The target is an SRCR domain-containing protein from Streptomycetaceae, possibly a single domain of it: MTDSLPDDVADVLDLVLDPAEPVHVALRRQVPQLRVQSRCTCGCGTAYFALDTDKVVPAPTGPGTVVAADVQLLTGTGECPGEVLVFVEGGYLSWLEVCSWSDDVEVSLAAARRWLTSPS

The starting design is a 63-residue minibinder: SREIREMYPELYRENLNEVVQKPGGVEAYREMKSLVKEYLKNDKEGSKEEYLKLKSEILRLLQ

Structure prediction before any mutation:
Amino acid sequence: MTDSLPDDVADVLDLVLDPAEPVHVALRRQVPQLRVQSRCTCGCGTAYFALDTDKVVPAPTGPGTVVAADVQLLTGTGECPGEVLVFVEGGYLSWLEVCSWSDDVEVSLAAARRWLTSPS
Amino acid sequence: SREIREMYPELYRENLNEVVQKPGGVEAYREMKSLVKEYLKNDKEGSKEEYLKLKSEILRLLQ
Repeated sequence: MTDSLPDDVADVLDLVLDPAEPVHVALRRQVPQLRVQSRCTCGCGTAYFALDTDKVVPAPTGPGTVVAADVQLLTGTGECPGEVLVFVEGGYLSWLEVCSWSDDVEVSLAAARRWLTSPS
Repeated sequence: SREIREMYPELYRENLNEVVQKPGGVEAYREMKSLVKEYLKNDKEGSKEEYLKLKSEILRLLQ
């Protein structure tokens, strides 16, 4: 009872982790045990995770840190003011990074959630 | 955004994995991301070369 993963994090992870990709499926199995340990103070919504590694199976990403999944946040005109990146360490979800490349357009995890769920 | 991808290809997934796997690589990523935000905030003209020099310094310190 337990799982109080914030909605923005949970929804973005669900949208970014492709259920057809075996590595992403392995990561999705970790999500029920995932907690947010902290957020970036800049307001972007980057979330650093805590995970009981005794309770989950590591994804087959190898040792070390990798970006296991990402999505470009595209405007209706095809511009990409930002990206969301899923960082994995030793096979375990480690943090969800929001990258902003624009001063004009809000790029945050909340915005990413809206963009990724908007019909186009 | 094309300009940033050209200046800092290391921040994009296709290149970023080689950076973050190195000791100190995650910190280098954060430093480069911060440089990009300052570049976008302050002056996209006239300071591009300085920001590329700072990126090169960060990457030079990686093992």

The site consists of strands and adjoining loops. The target's strands present hydrophobic side chains (V67, L85, F87, W95) among acidic ones (D70, E83, E97), and its loops carry C80 and W101. Two binder helices cover this surface, initially forming salt bridges from R13 in helix 1 to target D70 and from K33 in helix 2 to target E97. All structures and binding effects here, however plausible, are computed rather than measured.

Each step makes replacements in the baseline, the best binder so far, and is compared with it.

## Step 1: Y29K

The Y29K variant shows reduced predicted binding. In helix 2, the tyrosine lies against target F87 and E97, whereas the lysine variant cannot be placed reliably. A charge complementary to E97 apparently does not make up for the ring.

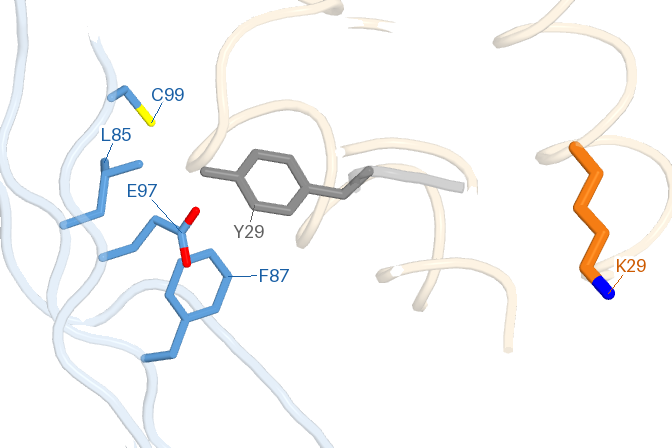
Y29K overlaid near target F87 and E97, with the old side chain gray, the new orange and target residues blue. Here and below, any dashes link polar atoms that lie close in one sampled model; the text counts only contacts that most of the models share.

## Step 2: R13V and V36F

Taken together, R13V and V36F appear to disfavor binding in the model. Valine cannot reproduce the arginine's salt bridge to target D70, and phenylalanine in helix 2 may crowd target W101. No dependable pose emerges to support either explanation.

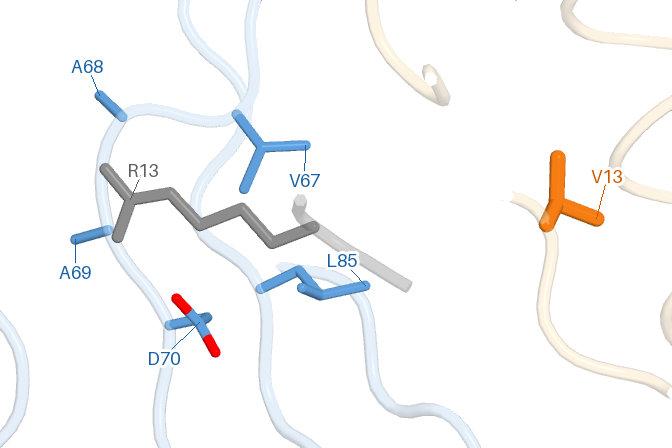
R13V overlaid near target V67, A68 and D70.

## Step 3: P9Q

It seems that P9Q, placed in the baseline, is highly favorable to predicted binding. The helix 1 proline has no stable partner, while glutamine hydrogen-bonds to the backbone of target C80 and rests against W101. Removing proline may also relax the helix.

The binder shifts: R2 pairs with target E79, Y12 reaches target L85, and R13 trades target V67 for Q72, while binder S1 and L11 lose contacts. P9Q is carried forward.

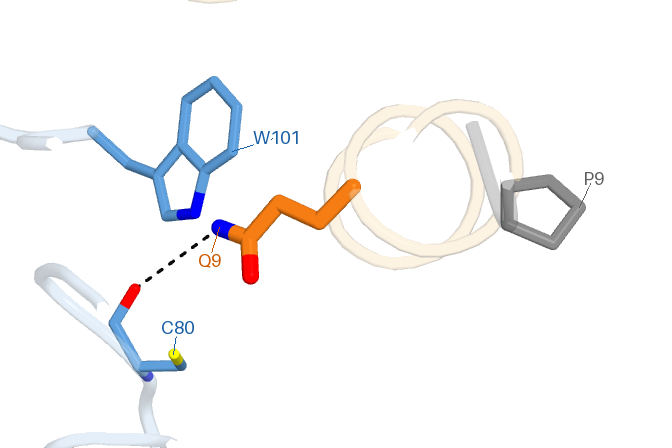
P9Q beside target C80 and W101, with the two binders superimposed.

## Step 4: K33L

Relative to the baseline, K33L is predicted to bind far worse. The lysine pairs with target E97 and lies along C99. Leucine offers only hydrocarbon, and the lack of a reliable pose suggests that the charge helps anchor helix 2.

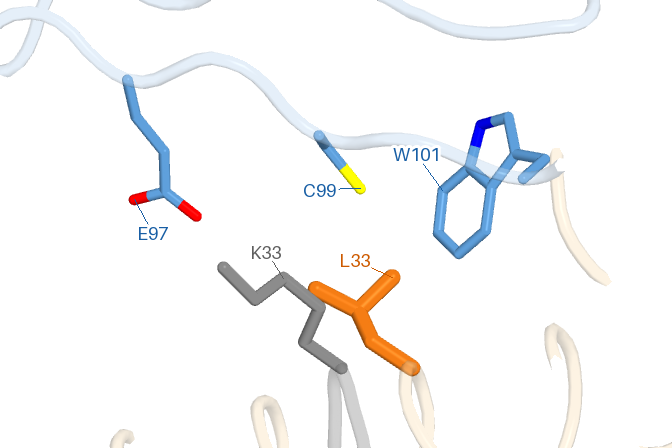
K33L overlaid near target E97 and C99.

## Step 5: K33I and L40E

With K33I and L40E, predicted binding drops sharply. Isoleucine cannot form the salt bridge to target E97, and glutamate puts a charge where helix 2 has hydrophobic contact with target W101. Either could explain why the variant finds no convincing placement.

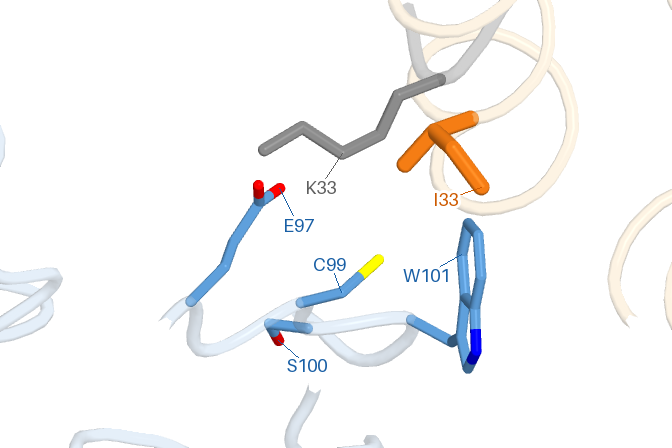
K33I overlaid near target E97, C99 and W101.

## Step 6: Y12F and N17H

Y12F with N17H is predicted to benefit binding. In helix 1, phenylalanine keeps the tyrosine's contacts with target E83, L85 and W101, so the hydroxyl looks dispensable. Histidine leans on target V67, where asparagine had a backbone hydrogen bond.

Binder V20, Y29 and K33 gain packing, although R2 loses its salt bridge and Q21 loosens from target V66. Neither replacement can be credited alone, and both enter the baseline.

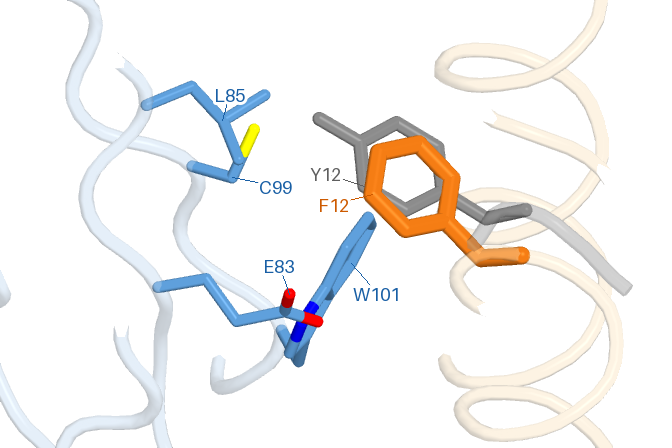
Y12F among target E83, L85 and W101.

## Step 7: R13I and Q21F

The R13I and Q21F variant shows greatly reduced predicted binding. By now the arginine's salt bridge is with target E83, and isoleucine retains only the contact with target Q72. Binder position 21 merely grazes the surface before and after, making the lost bridge the likelier cause.

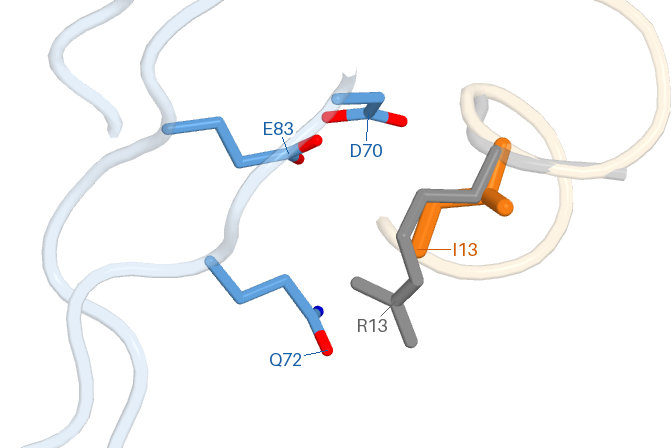
R13I beside target D70, Q72 and E83.

## Step 8: V26P

Taken on its own, V26P appears binding-neutral in the model. Proline preserves this helix 2 position's packing against target T65 and W95. Binder R30 gains contacts with target Y48 and E97 without evident net benefit, and valine stays.

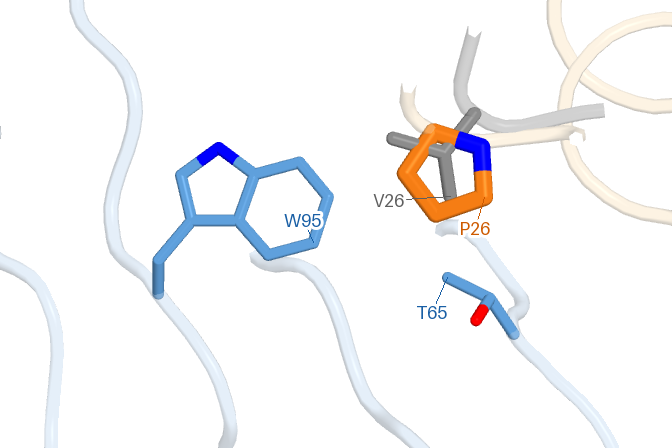
V26P against target T65 and W95.

## Step 9: Q9Y and F12L

In the baseline, Q9Y and F12L seem highly unfavorable to predicted binding. Tyrosine still bonds to the backbone of target C80, but leucine loses target E83 and L85, keeping only W101. Binder L16 and V20 also lose contacts, suggesting that helix 1 sits less snugly.

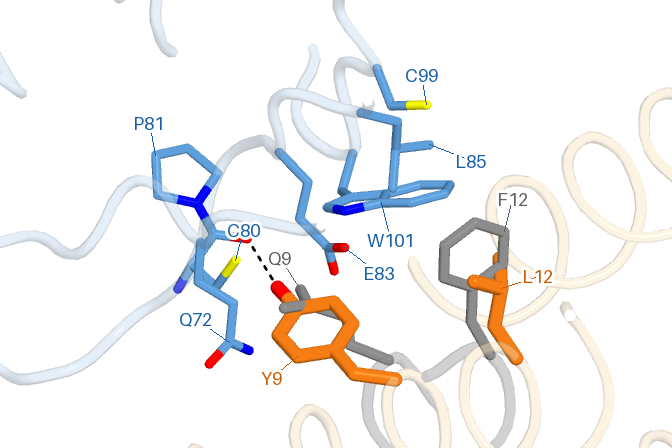
Q9Y and F12L near target C80, E83, L85 and W101.

## Step 10: K37Y and K44M

Relative to the baseline, K37Y with K44M is expected to bind about the same. Position 37 in helix 2 stays on target W101 and exchanges a hydrogen bond to the S100 backbone for one to D103, plausibly an even trade. Binder loop position 44 has no lasting contact either way. Neither replacement is kept.

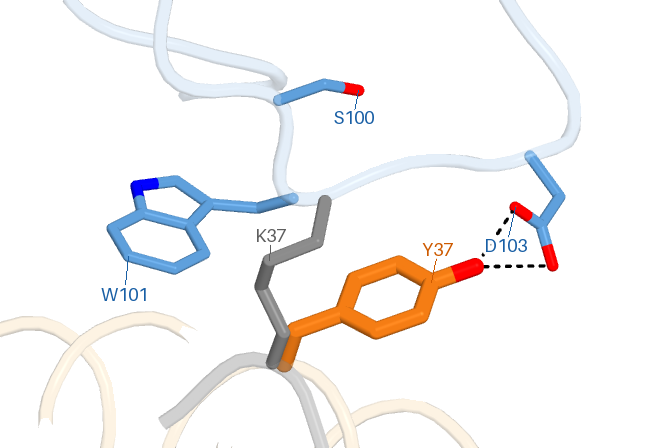
K37Y beside target S100, W101 and D103.

## Step 11: L16W and K33I

With L16W and K33I, predicted binding falls steeply. The helix 1 leucine fits against target V67, D70 and L85, where tryptophan may be too bulky. However, the pose is uncertain, and removing the charge facing target E97 could suffice to explain the loss.

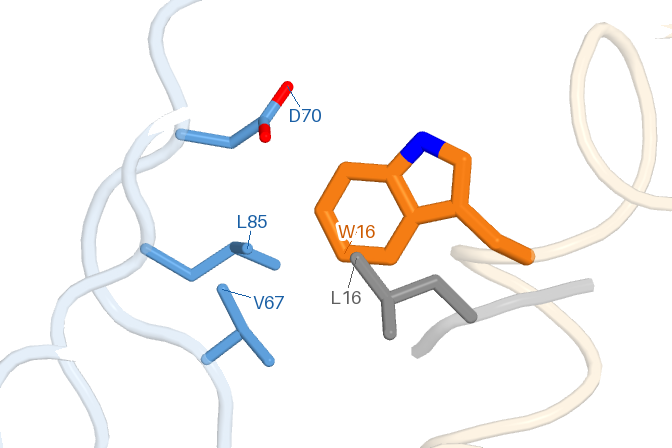
L16W near target V67, D70 and L85.

## Step 12: Q21E and K33R

Q21E with K33R is likely, by prediction, to benefit binding. Glutamate settles against target V66, which glutamine only brushes. Arginine keeps the salt bridge to target E97 and adds packing there, while giving up W101. Its broad guanidinium group may suit that carboxylate, though the two effects are not separated. Both replacements are carried forward.

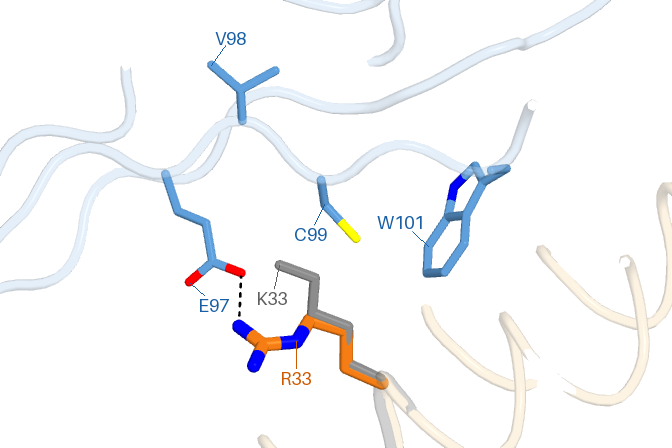
K33R beside target E97, C99 and W101.

## Step 13: R13N and Y29H

The R13N and Y29H variant shows much weaker predicted binding. Histidine retains the tyrosine's packing on target F87 and E97 and its hydrogen bond to the latter. Asparagine reduces the salt bridge with target E83 to a hydrogen bond, which is probably the greater cost.

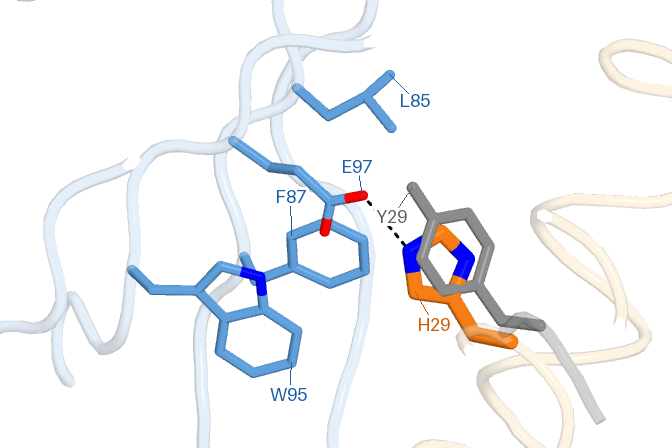
Y29H against target F87 and E97.

## Step 14: V26E

Taken on its own, V26E appears to disfavor modelled binding. Glutamate keeps contact with target W95 but loses T65. Since proline holds both and is tolerated, this patch seems to prefer a compact nonpolar residue.

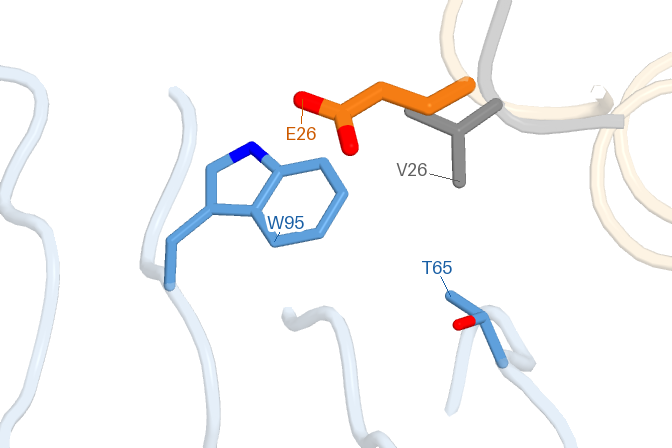
V26E near target T65 and W95.

## Step 15: Q9F and V26I

Q9F and V26I together seem unfavorable to predicted binding. Isoleucine keeps the valine's contacts. Phenylalanine touches target C80 and W101, but its ring cannot supply the glutamine's hydrogen bond, and binder R13 disengages from target E83. These polar losses plausibly explain the decline.

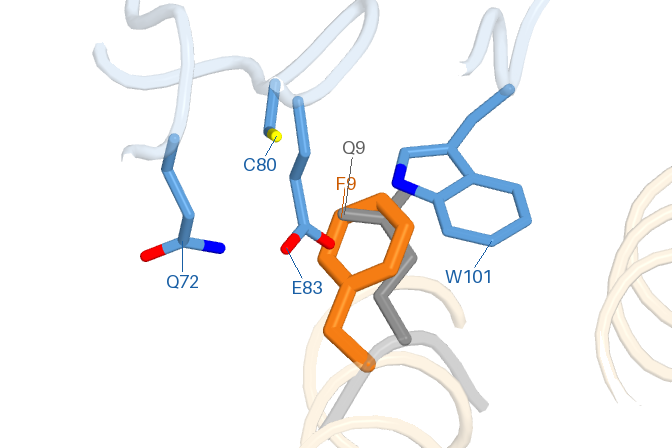
Q9F beside target C80 and W101.

## Step 16: E6K and Q9P

Relative to the baseline, E6K with Q9P is predicted to bind far worse. No trustworthy pose results. Binder E6 in helix 1 only skims target G78, so suspicion falls on the proline, which reverses step 3.

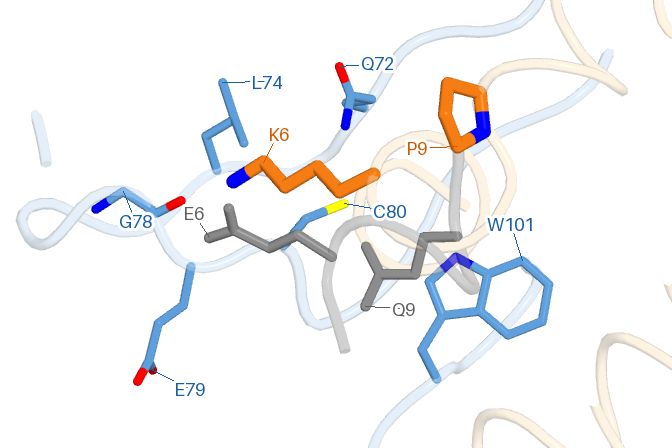
E6K and Q9P overlaid near target G78, C80 and W101.

## Step 17: R2A and R13F

With R2A and R13F, predicted binding goes down. Alanine gives up a hydrogen bond from the start of helix 1 to the backbone of target T77. Phenylalanine lies against target D70 and Q72 but forfeits the E83 salt bridge. Both losses may contribute.

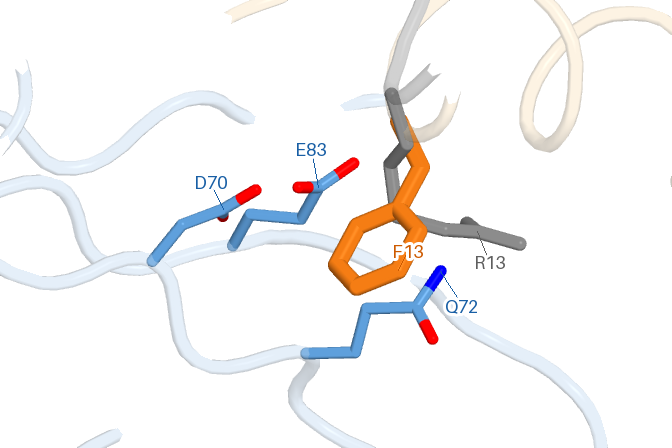
R13F near target D70, Q72 and E83.

## Step 18: F12L and R13L

F12L with R13L is expected to be strongly detrimental to binding. L12 reaches only target W101, and L13 only target Q72. Both positions thus release target E83, suggesting that hydrophobicity alone substitutes for neither ring nor charge.

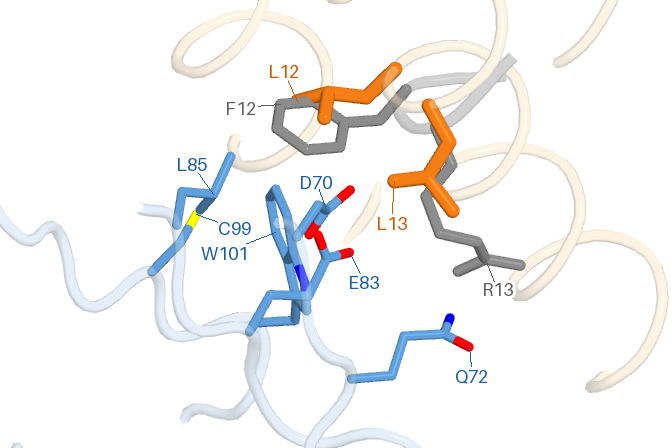
F12L and R13L near target Q72, E83, L85 and W101.

## Step 19: R13Q

The R13Q variant shows greatly reduced predicted binding. Glutamine is polar but shorter and uncharged, so it cannot form the salt bridge to target E83, and no reliable complex emerges. This single replacement supports what the paired ones imply about the arginine.

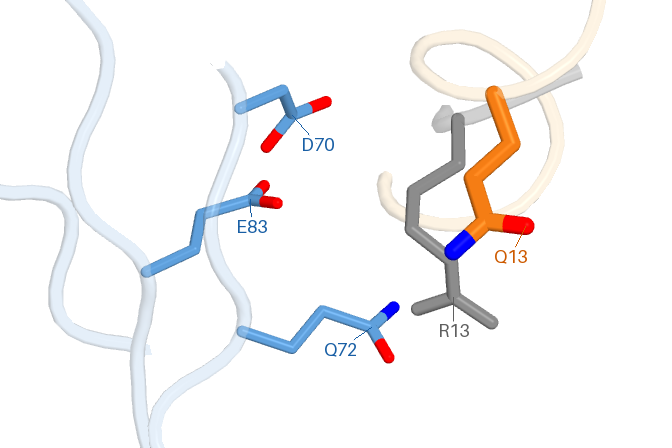
R13Q overlaid near target D70, Q72 and E83.

## What the target wants

The best design carries P9Q, Y12F, N17H, Q21E and K33R, has a confidently modelled interface, and is predicted to bind far better than the start: SREIREMYQELFRENLHEVVEKPGGVEAYREMRSLVKEYLKNDKEGSKEEYLKLKSEILRLLQ

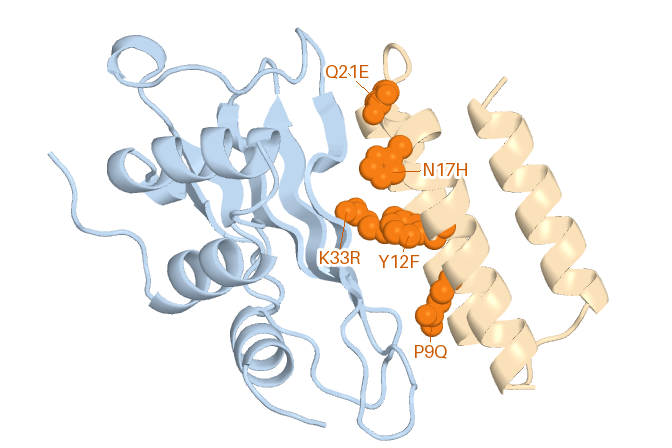
The final complex, with the target pale blue, the binder pale orange and replaced side chains as orange spheres.

The predictions favor a long positive side chain on each helix: R13 facing target E83, and arginine or lysine at 33 facing target E97. They also favor glutamine at 9, which reaches both the C80 backbone and W101 of the target.

Around these anchors, they favor aromatic rings at 12, over target L85 and W101, and at 29, over target F87, with a compact nonpolar residue at 26. Binder L16, H17, V20 and E21 cover the target's T65 to V67 stretch, while binder V36, K37 and L40 gather around target W101, though none of these is tested alone.

The predictions argue against neutral residues at 13 or 33, proline at 9, glutamate at 26 and lysine at 29. On the weaker evidence of paired replacements, they also discourage leucine at 12 and aromatic rings at 9.